A phenylalanine sits on an exposed strand of our target, an ACT domain-containing protein from a Phycisphaerae bacterium. That strand and a neighbouring helix form most of the site for an 86-residue minibinder. Every structure and binding effect here is computed, and would need an experiment to confirm it.

Here is the target: MAEIRQHIVAEVHDEAGKLSELTDRIKFAGVNIQAMCGWSEKGRGHVMFLTDDNDKAVEAIGPVVDNVRTEEVVCVMVPNRPGALSEVAHKVGDIGIFIKAIYAGPDDETEAMIILSTDNNARAVAEIA

And here is the starting binder: SDDDYVVLMRLRDKNGREFQIIAKRSDEDDEDFDRALSRVAAKVLSGAVDEEYEDDDEDIEVPEGWVLVAELEIDGVEFFIAKRRS

Co-folded model of the target and the binder:
């Protein structure tokens, strides 16, 4: 139900078309992007990717980003119904774990994936299970 | 009861600032709730929440050491954001 994975974190100059350039490079390398999240802060773009081959994705985008690395995340499969996210949030929050990033992964009619980075991912996984 | 407010998430941004997202327990069953919650969380973590909100609104209680900094309505769902006093 919950597991530790790695996702990609990249920093870029905030330019028109940059996100599309990153996703195009990853897809051209034959890598599937399973989830992504991006935002801008003070002229910098920040992007997170969950992929099925992070090494290839990092190689593909490395030439066009300011910084790229992989980091640990928790991937949670939940029923795709109202309140599923809040139930995960309650479990993690009740034991005092702080969330540092959260975004949506793939879903279907029965299940949805939540991706979160916390200040204690191993403990978060154990609590969610 | 349906009017109880609960802390849904505890967030820490990249600068170490700590926040709580608070909502009505009864709203958790709303079909838009999870999407709204994820949008609020993204807004808080990106730094887009106004920190100079007045805290004399007595609609909800926040824990000691925390101050209410925002009230938001997203997708028809009301959220309150508290920040740890520095």
């Amino acid at each position: 139900m919950a597991e530790i994975r790695q996702h990609i974190v990249a920093e870029v100059h905030d330019e028109a078309g940059k996100l599309s350039e990153l996703t195009d490079r990853i897809k051209f390398a034959g890598v599937n992007i399973q989830a992504m999240c991006g935002w801008s802060e003070k002229g910098r773009g920040h992007v997170m990717f969950l992929t099925d081959d992070n090494d290839k994705a990092v190689e593909a985008i490395g030439p066009v980003v300011d910084n790229v690395r992989t980091e640990e995340v928790v991937c949670v499969m939940v029923p795709n119904r109202p309140g599923a996210l809040s139930e995960v949030a309650h479990k993690v929050g009740d034991i005092g774990i702080f969330i540092k990033a959260i975004y949506a992964g793939p879903d279907d009619e029965t299940e949805a994936m939540i991706i979160l980075s916390t200040d204690n991912n191993a403990r978060a996984v154990a609590e969610i299970a | 009861s349906d009017d109880d407010y609960v802390v849904l998430m505890r967030l820490r941004d990249k600068n170490g600032r700590e926040f709580q997202i608070i909502a009505k327990r009864s709203d958790e069953d709303d079909e838009d709730f999870d999407r709204a919650l994820s949008r609020v969380a993204a807004k808080v973590l990106s730094g887009a929440v106004d920190e100079e909100y007045e805290d004399d609104d007595e609609d909800i209680e926040v824990p000691e050491g925390w101050v209410l900094v925002a009230e938001l309505e997203i997708d028809g769902v009301e959220f309150f954001i508290a920040k740890r006093r520095s």

The binder's first strand pairs with the target's, through backbone hydrogen bonds from R10 and R12 to target I99, right beside that phenylalanine, F98. The binder's second helix lies against target L85 and S86. We compare each trial with the best design so far, the incumbent.

## Trial 1: R12K + A41L

R12K + A41L in the binder is predicted to weaken binding greatly. In the first strand, R12 rests on target F98 and forms a salt bridge with D119, while A41, in the second helix, just grazes target I102. The variant cannot be placed reliably on the target, so we have no new contacts to tell us which mutation is responsible. Neither is kept.

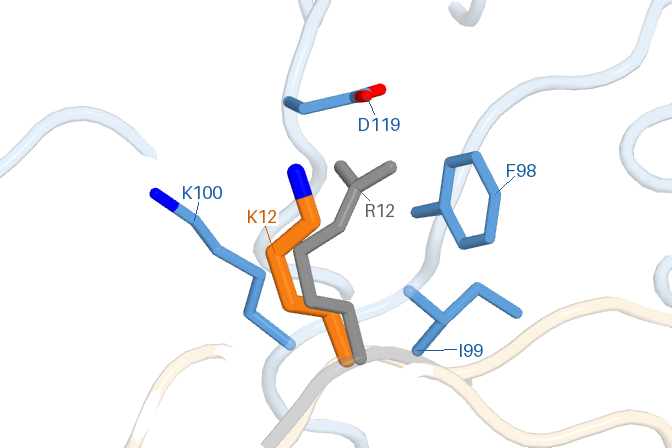
Binder R12K near target F98, I99, K100 and D119, with the old side chain gray, the new one orange and target residues blue. Throughout, dashed lines are the polar contacts of just the one model drawn; the text counts only contacts that most of the models share.

## Trial 2: E18T + L45R

The sequence containing E18T + L45R is modelled as binding far more loosely, and is dropped. Binder E18 originally reaches from the second strand to target F98, and L45 from the second helix to target K100 and A101. Again no dependable complex emerges. An arginine beside the target's lysine could be repelled, but the two mutations are not separated.

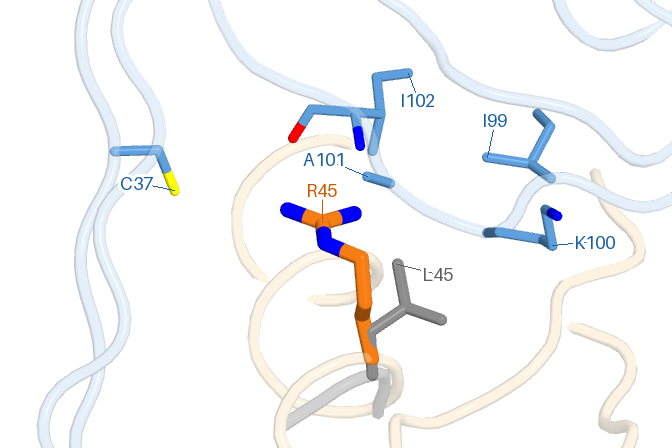
Binder L45R, laid onto the earlier design's pose, near target K100, A101 and I102.

## Trial 3: E31T

Predicted binding after E31T remains comparable, and the incumbent stays. Glutamate and threonine both merely brush target P82 from a binder loop, so there seems little to gain or lose.

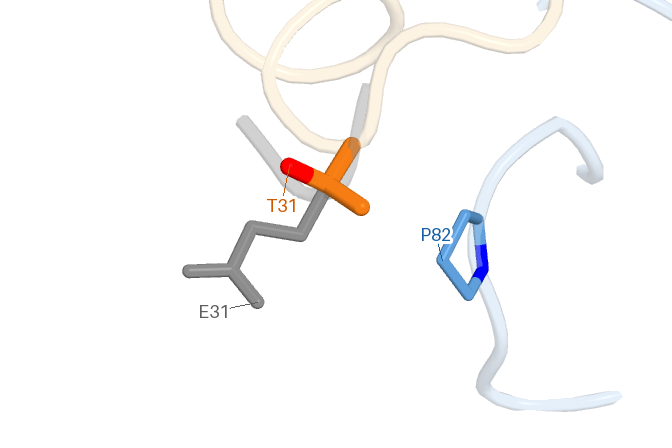
Binder E31T beside target P82.

## Trial 4: M9Y + R12F

M9Y + R12F sharply weakens computed binding and is discarded. Both lie in the binder's first strand, where M9 nestles against target A89 and I99, and R12 pairs with target D119. Phenylalanine cannot make that salt bridge, and tyrosine may crowd the interface, though the variant gives no trustworthy pose to check.

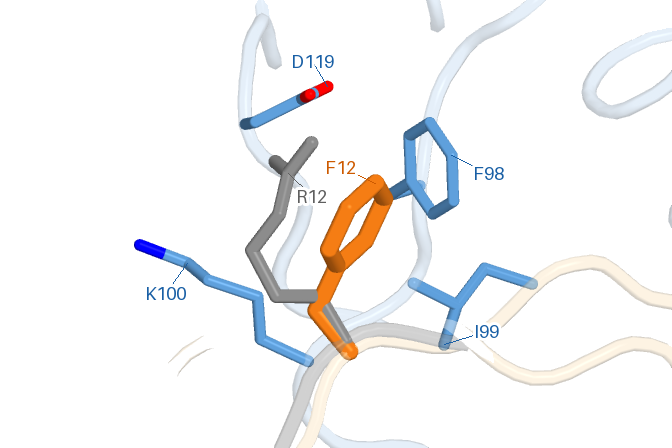
Binder R12F, laid onto the earlier design's pose, near target F98, I99, K100 and D119.

## Trial 5: M9Y

With M9Y alone, the binder is also predicted to hold the target far more loosely. This mutation is enough to leave its placement uncertain, and could account for the previous result. The space by target A89 and I99 probably suits a flexible methionine better than a rigid ring with a polar tip. M9 stays.

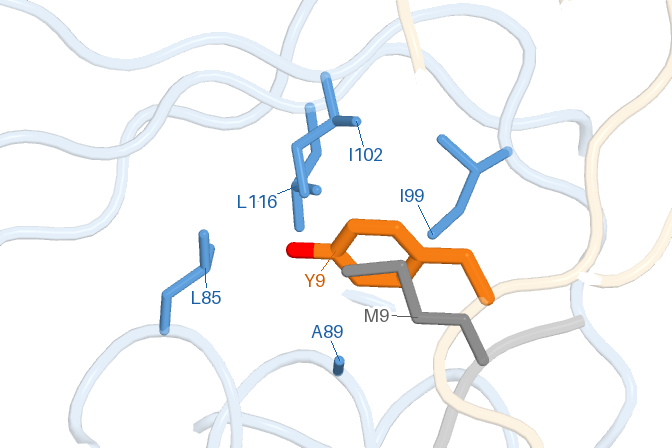
Binder M9Y among target L85, A89, I99, I102 and L116.

## Trial 6: L8V

Computed binding after L8V improves greatly, and this design becomes the incumbent. Leucine at this first-strand position leans on target H90, whereas valine meets target S86, a helical turn earlier. Binder R10 also settles against target G93. Valine is shorter and its branched shape favors strands, so it may let the binder sit more snugly along the target helix.

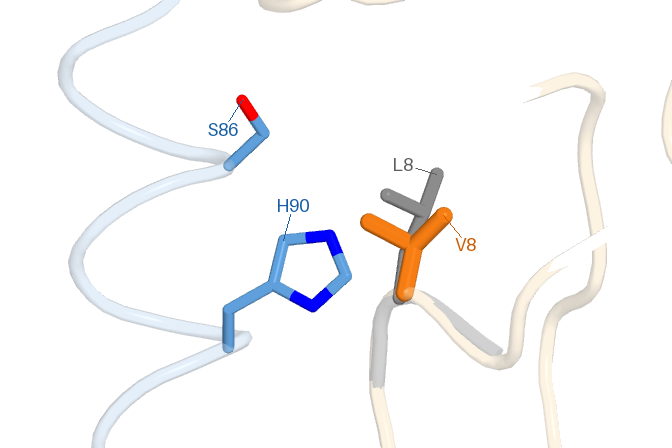
Binder L8V with target S86 and H90.

## Trial 7: E18H + L37A

E18H + L37A is expected to weaken binding severely, and is set aside. Binder position 18 loses its steady contact with target F98, and position 37, in the second helix, lets go of target L85 and S86. The binder shifts, parting V8 from target S86, M9 from target A89 and K14 from target E41. Losing leucine's hydrophobic bulk is a plausible cause, though it is not tested alone.

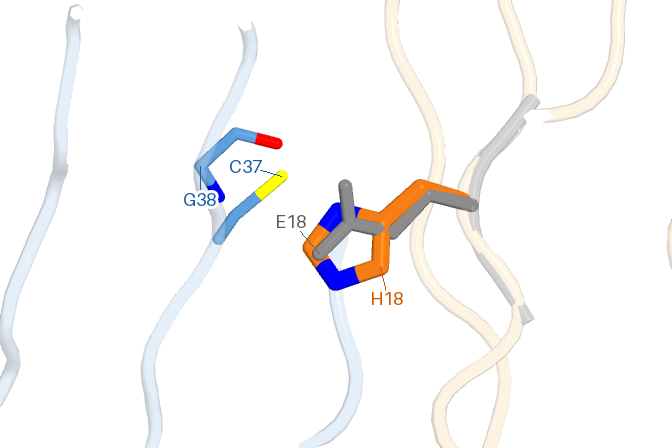
Binder E18H, with the old binder laid onto the new pose, near target C37 and G38.

## Trial 8: K14D + E28Y

The sequence containing K14D + E28Y binds much more loosely in the prediction, so the incumbent stands. In a binder loop, K14 forms a salt bridge with target E41; aspartate reverses the charge and only skims target W39 and H46. In the first helix, E28 hydrogen-bonds to target H90; tyrosine finds no lasting partner. Binder V6 and V8 also lose the target helix, and new contacts from binder D30 and E31 around target P82 apparently do not compensate.

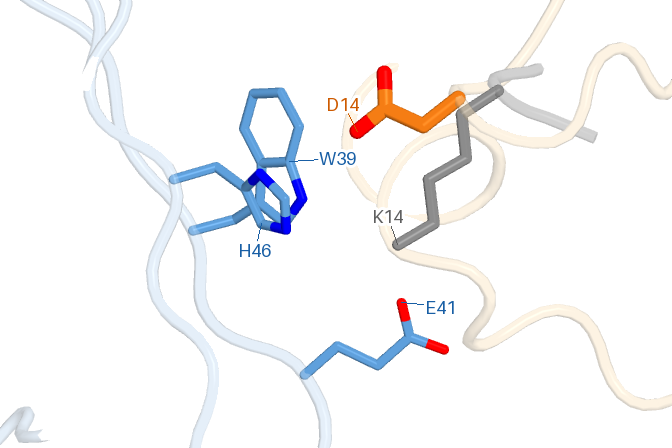
Binder K14D with target W39, E41 and H46.

## Trial 9: E18R + S38L

Modelled binding after E18R + S38L improves, and both mutations join L8V in the incumbent. Binder R18 lies against target F98, as the glutamate did. In the second helix, S38 hardly reaches target L85, but leucine engages both L85 and I102, and binder M9 now meets I102 too. Fuller coverage of this hydrophobic patch is the likelier explanation, although the mutations arrive together.

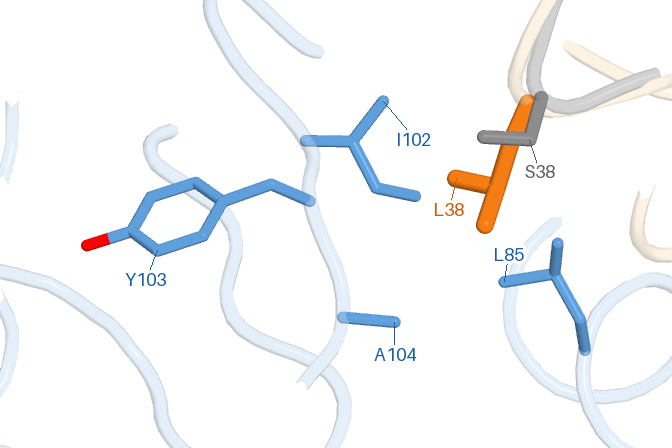
Binder S38L with target L85, I102, Y103 and A104.

## Trial 10: M9V + A41I

M9V + A41I weakens predicted binding and is not kept. Binder M9 spans target A89, I99 and I102, while valine only grazes the first two. Binder I41 does make firmer contact with I102, but L45 comes away from target K100. The shorter residue may leave a gap, the larger one may nudge the binder's helix outward, or both.

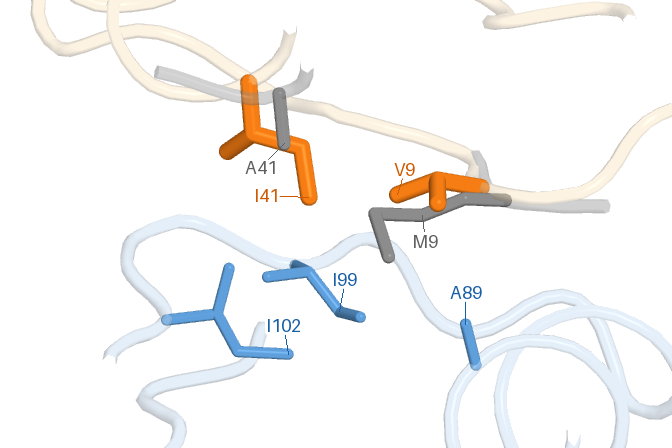
Binder M9V + A41I with target A89, I99 and I102.

## Trial 11: R18A

The sequence containing R18A is computed to bind about as tightly, and the incumbent retains R18. Alanine still contacts target F98, although binder R12 fits less closely against target D119. The arginine at 18 thus looks dispensable. That points toward S38L in trial 9, though removing the glutamate could also have helped.

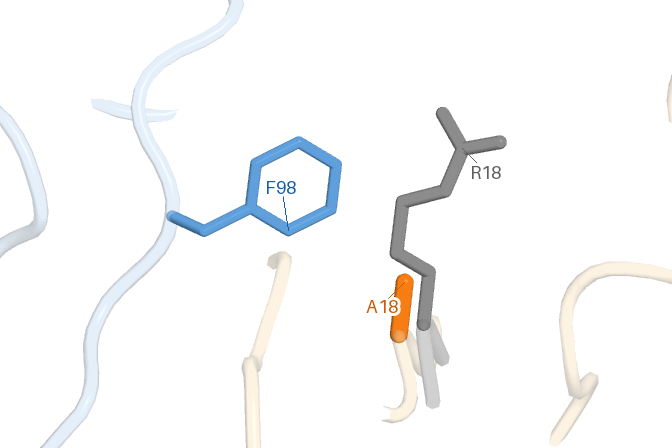
Binder R18A beside target F98.

## Trial 12: R10M + L11G

Predicted binding after R10M + L11G deteriorates markedly, and the pair is dropped. Methionine preserves the strand pairing with target I99 and the contacts with G93 and F98, but loses arginine's hydrogen bond to the G93 backbone. Glycine removes the binder side chain that covered I99, and may make the strand floppier. Binder V6 and V8 lose their target contacts as well, suggesting a disturbance along the strand.

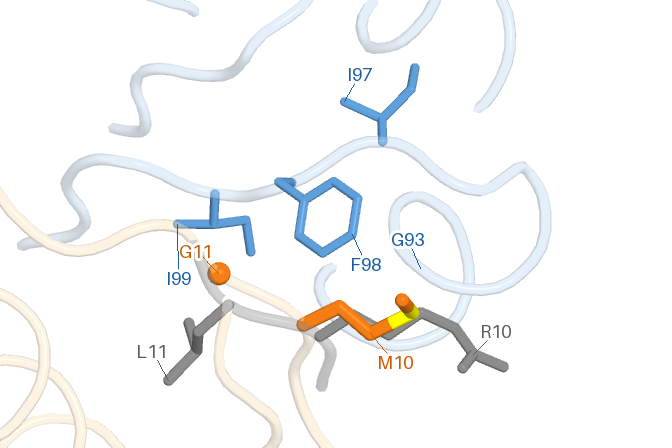
Binder R10M + L11G with target G93, I97, F98 and I99.

## Trial 13: D34T + L38V

D34T + L38V weakens modelled binding, leaving the incumbent in place. Binder D34 hydrogen-bonds to the target backbone from G83 through S86, where a helix begins and exposed amide groups welcome a negative charge. Threonine keeps only a contact with L85, and valine at 38 scarcely reaches the hydrophobic patch. Binder F33 and L37 leave target S86, while E28 picks up S86 and a backbone bond to G83. Either mutation could explain the decline.

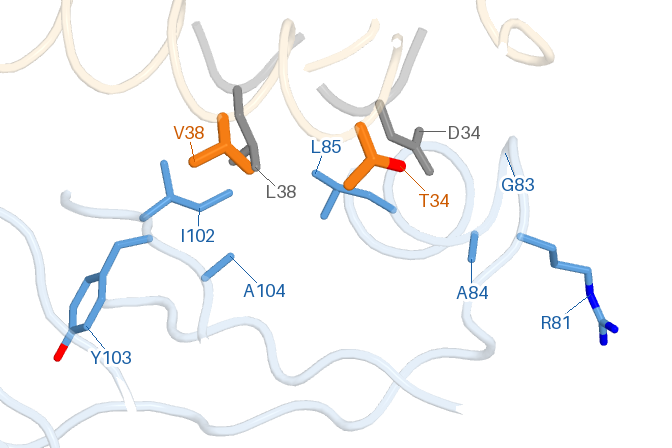
Binder D34T + L38V with target G83, A84, L85, I102 and Y103.

## Trial 14: R10K

With R10K, the binder is predicted to hold on with much the same tightness, so R10 stays. Lysine reproduces the hydrogen bond to target G93, the contact with F98 and the backbone pairing with I99. Either long, positively charged donor seems to serve.

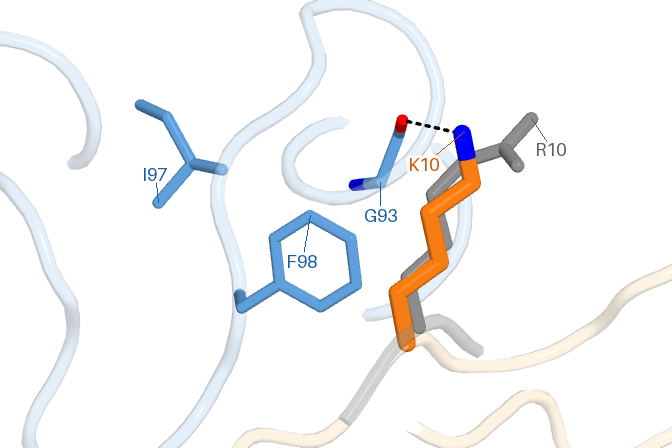
Binder R10K with target G93, I97 and F98.

## Trial 15: D30E

Computed binding after D30E remains comparable, and the mutation is not adopted. This binder loop residue keeps its charge and, even when lengthened, has only a glancing contact with target P82.

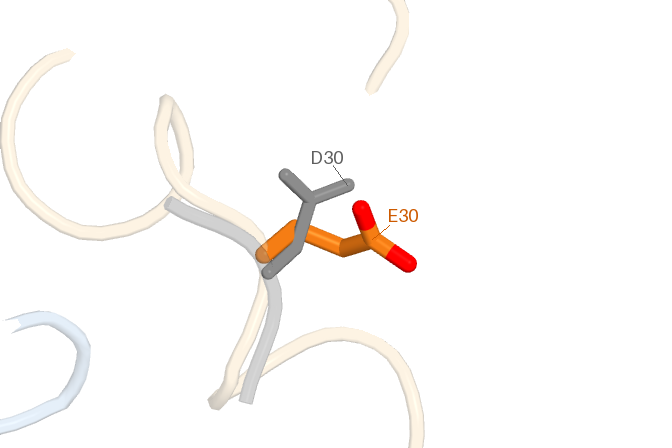
Binder D30E, with no target residue close enough to draw.

## Trial 16: L38F

L38F leaves expected binding essentially as it is, and the incumbent keeps leucine. The ring retains target L85 and I102 and extends to Y103, A104 and I114, but binder M9 loses its contact with I102. Gain and loss may cancel: touching more of the target need not improve a design.

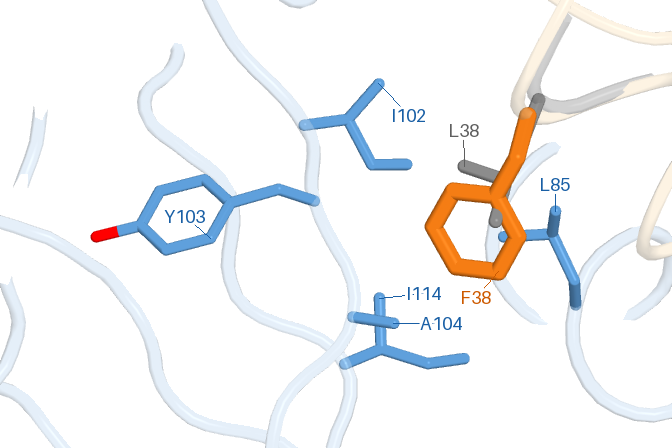
Binder L38F among target L85, I102, Y103, A104 and I114.

## Trial 17: V7R + A41I

The sequence containing V7R + A41I is modelled as binding far more loosely, and is discarded. In the first strand, V7 only brushes target H90, while arginine reaches G93 and forms a salt bridge with D94. Binder I41 presses on target I102, and R10 and E28 add contacts. Yet binder V8 and L37 lose target S86, and M9 loses I102. As in trial 10, bulk at 41 may wedge other contacts apart, though V7R could contribute.

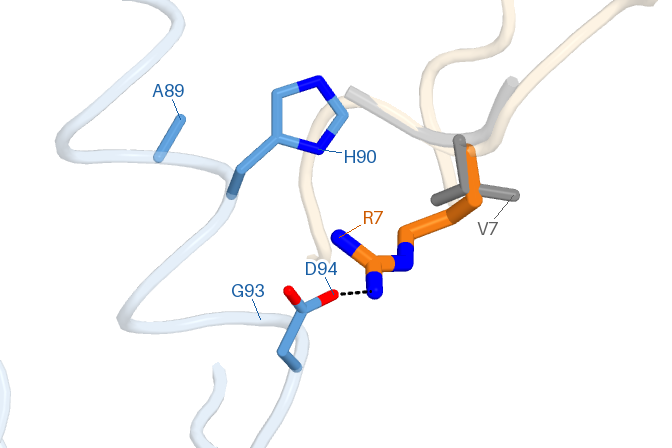
Binder V7R with target A89, H90, G93 and D94.

## Trial 18: F19Y

Predicted binding after F19Y is little changed, and F19 remains. Either ring in the binder's second strand makes only marginal contact with target F98, so the added hydroxyl appears to offer the interface nothing.

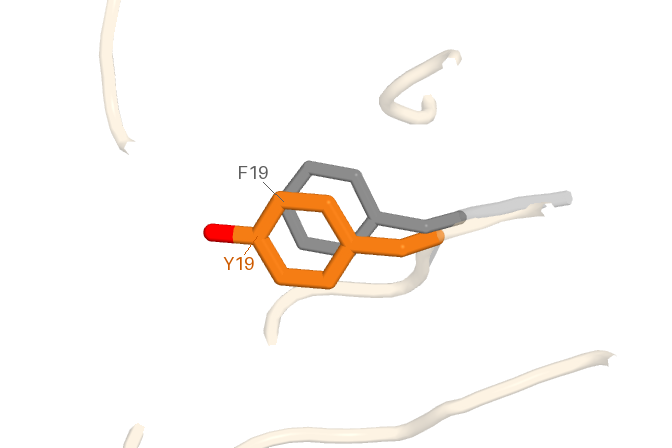
Binder F19Y, with no target residue near enough to show.

## Trial 19: R12K

R12K alone leaves computed binding about where it was, and the incumbent holds. Lysine fits less closely against target D119, but preserves that salt bridge, the F98 contact and the backbone bond to I99. This casts suspicion on A41L in trial 1, although that trial used the starting design as its background.

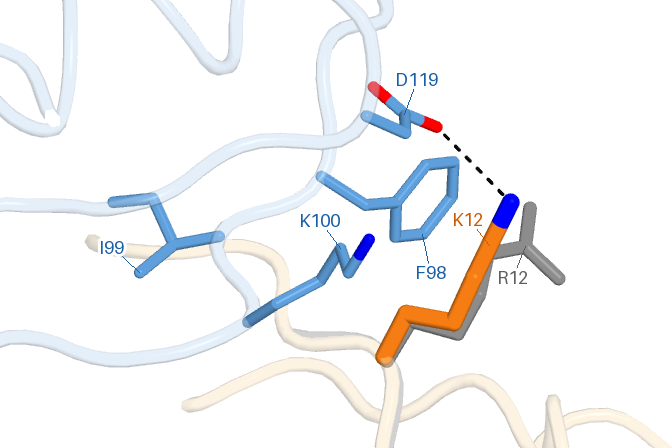
Binder R12K with target F98, I99, K100 and D119.

## What this target wants

The best design carries L8V + E18R + S38L. It is predicted to bind far better than the start, with a confidently modelled interface.

Here is its sequence: SDDDYVVVMRLRDKNGRRFQIIAKRSDEDDEDFDRALLRVAAKVLSGAVDEEYEDDDEDIEVPEGWVLVAELEIDGVEFFIAKRRS

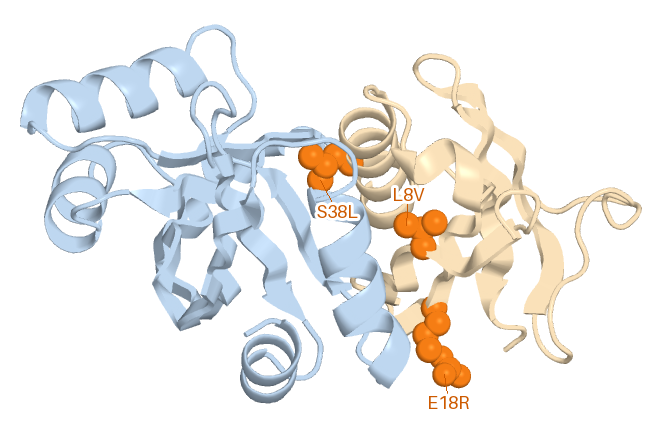
The whole final complex, with the target pale blue, the binder pale orange and the side chains changed by L8V + E18R + S38L as orange spheres.

The predictions favor a binder strand paired with target I99 through positions 10 and 12. Arginine or lysine serves at either, reaching the target's G93 backbone from 10 and D119 from 12. Valine is preferred to leucine at 8, and flexible methionine suits 9.

On the binder's second helix, they favor a large hydrophobic residue at 38, leucine or phenylalanine, over target L85 and I102. They also support keeping binder D34 to cap the target helix, leucines at 11, 37 and 45, K14 opposite target E41, and E28 opposite target H90, though this evidence comes from paired mutations. Binder positions 18, 19, 30 and 31 tolerate the single changes tried, without predicted gain.

The clearest thing to avoid is tyrosine at 9. Enlarging A41 also looks risky, since every variant that does so fares worse in the predictions, although always alongside another mutation. Against this target, a new contact seems worth having only if the existing ones survive it.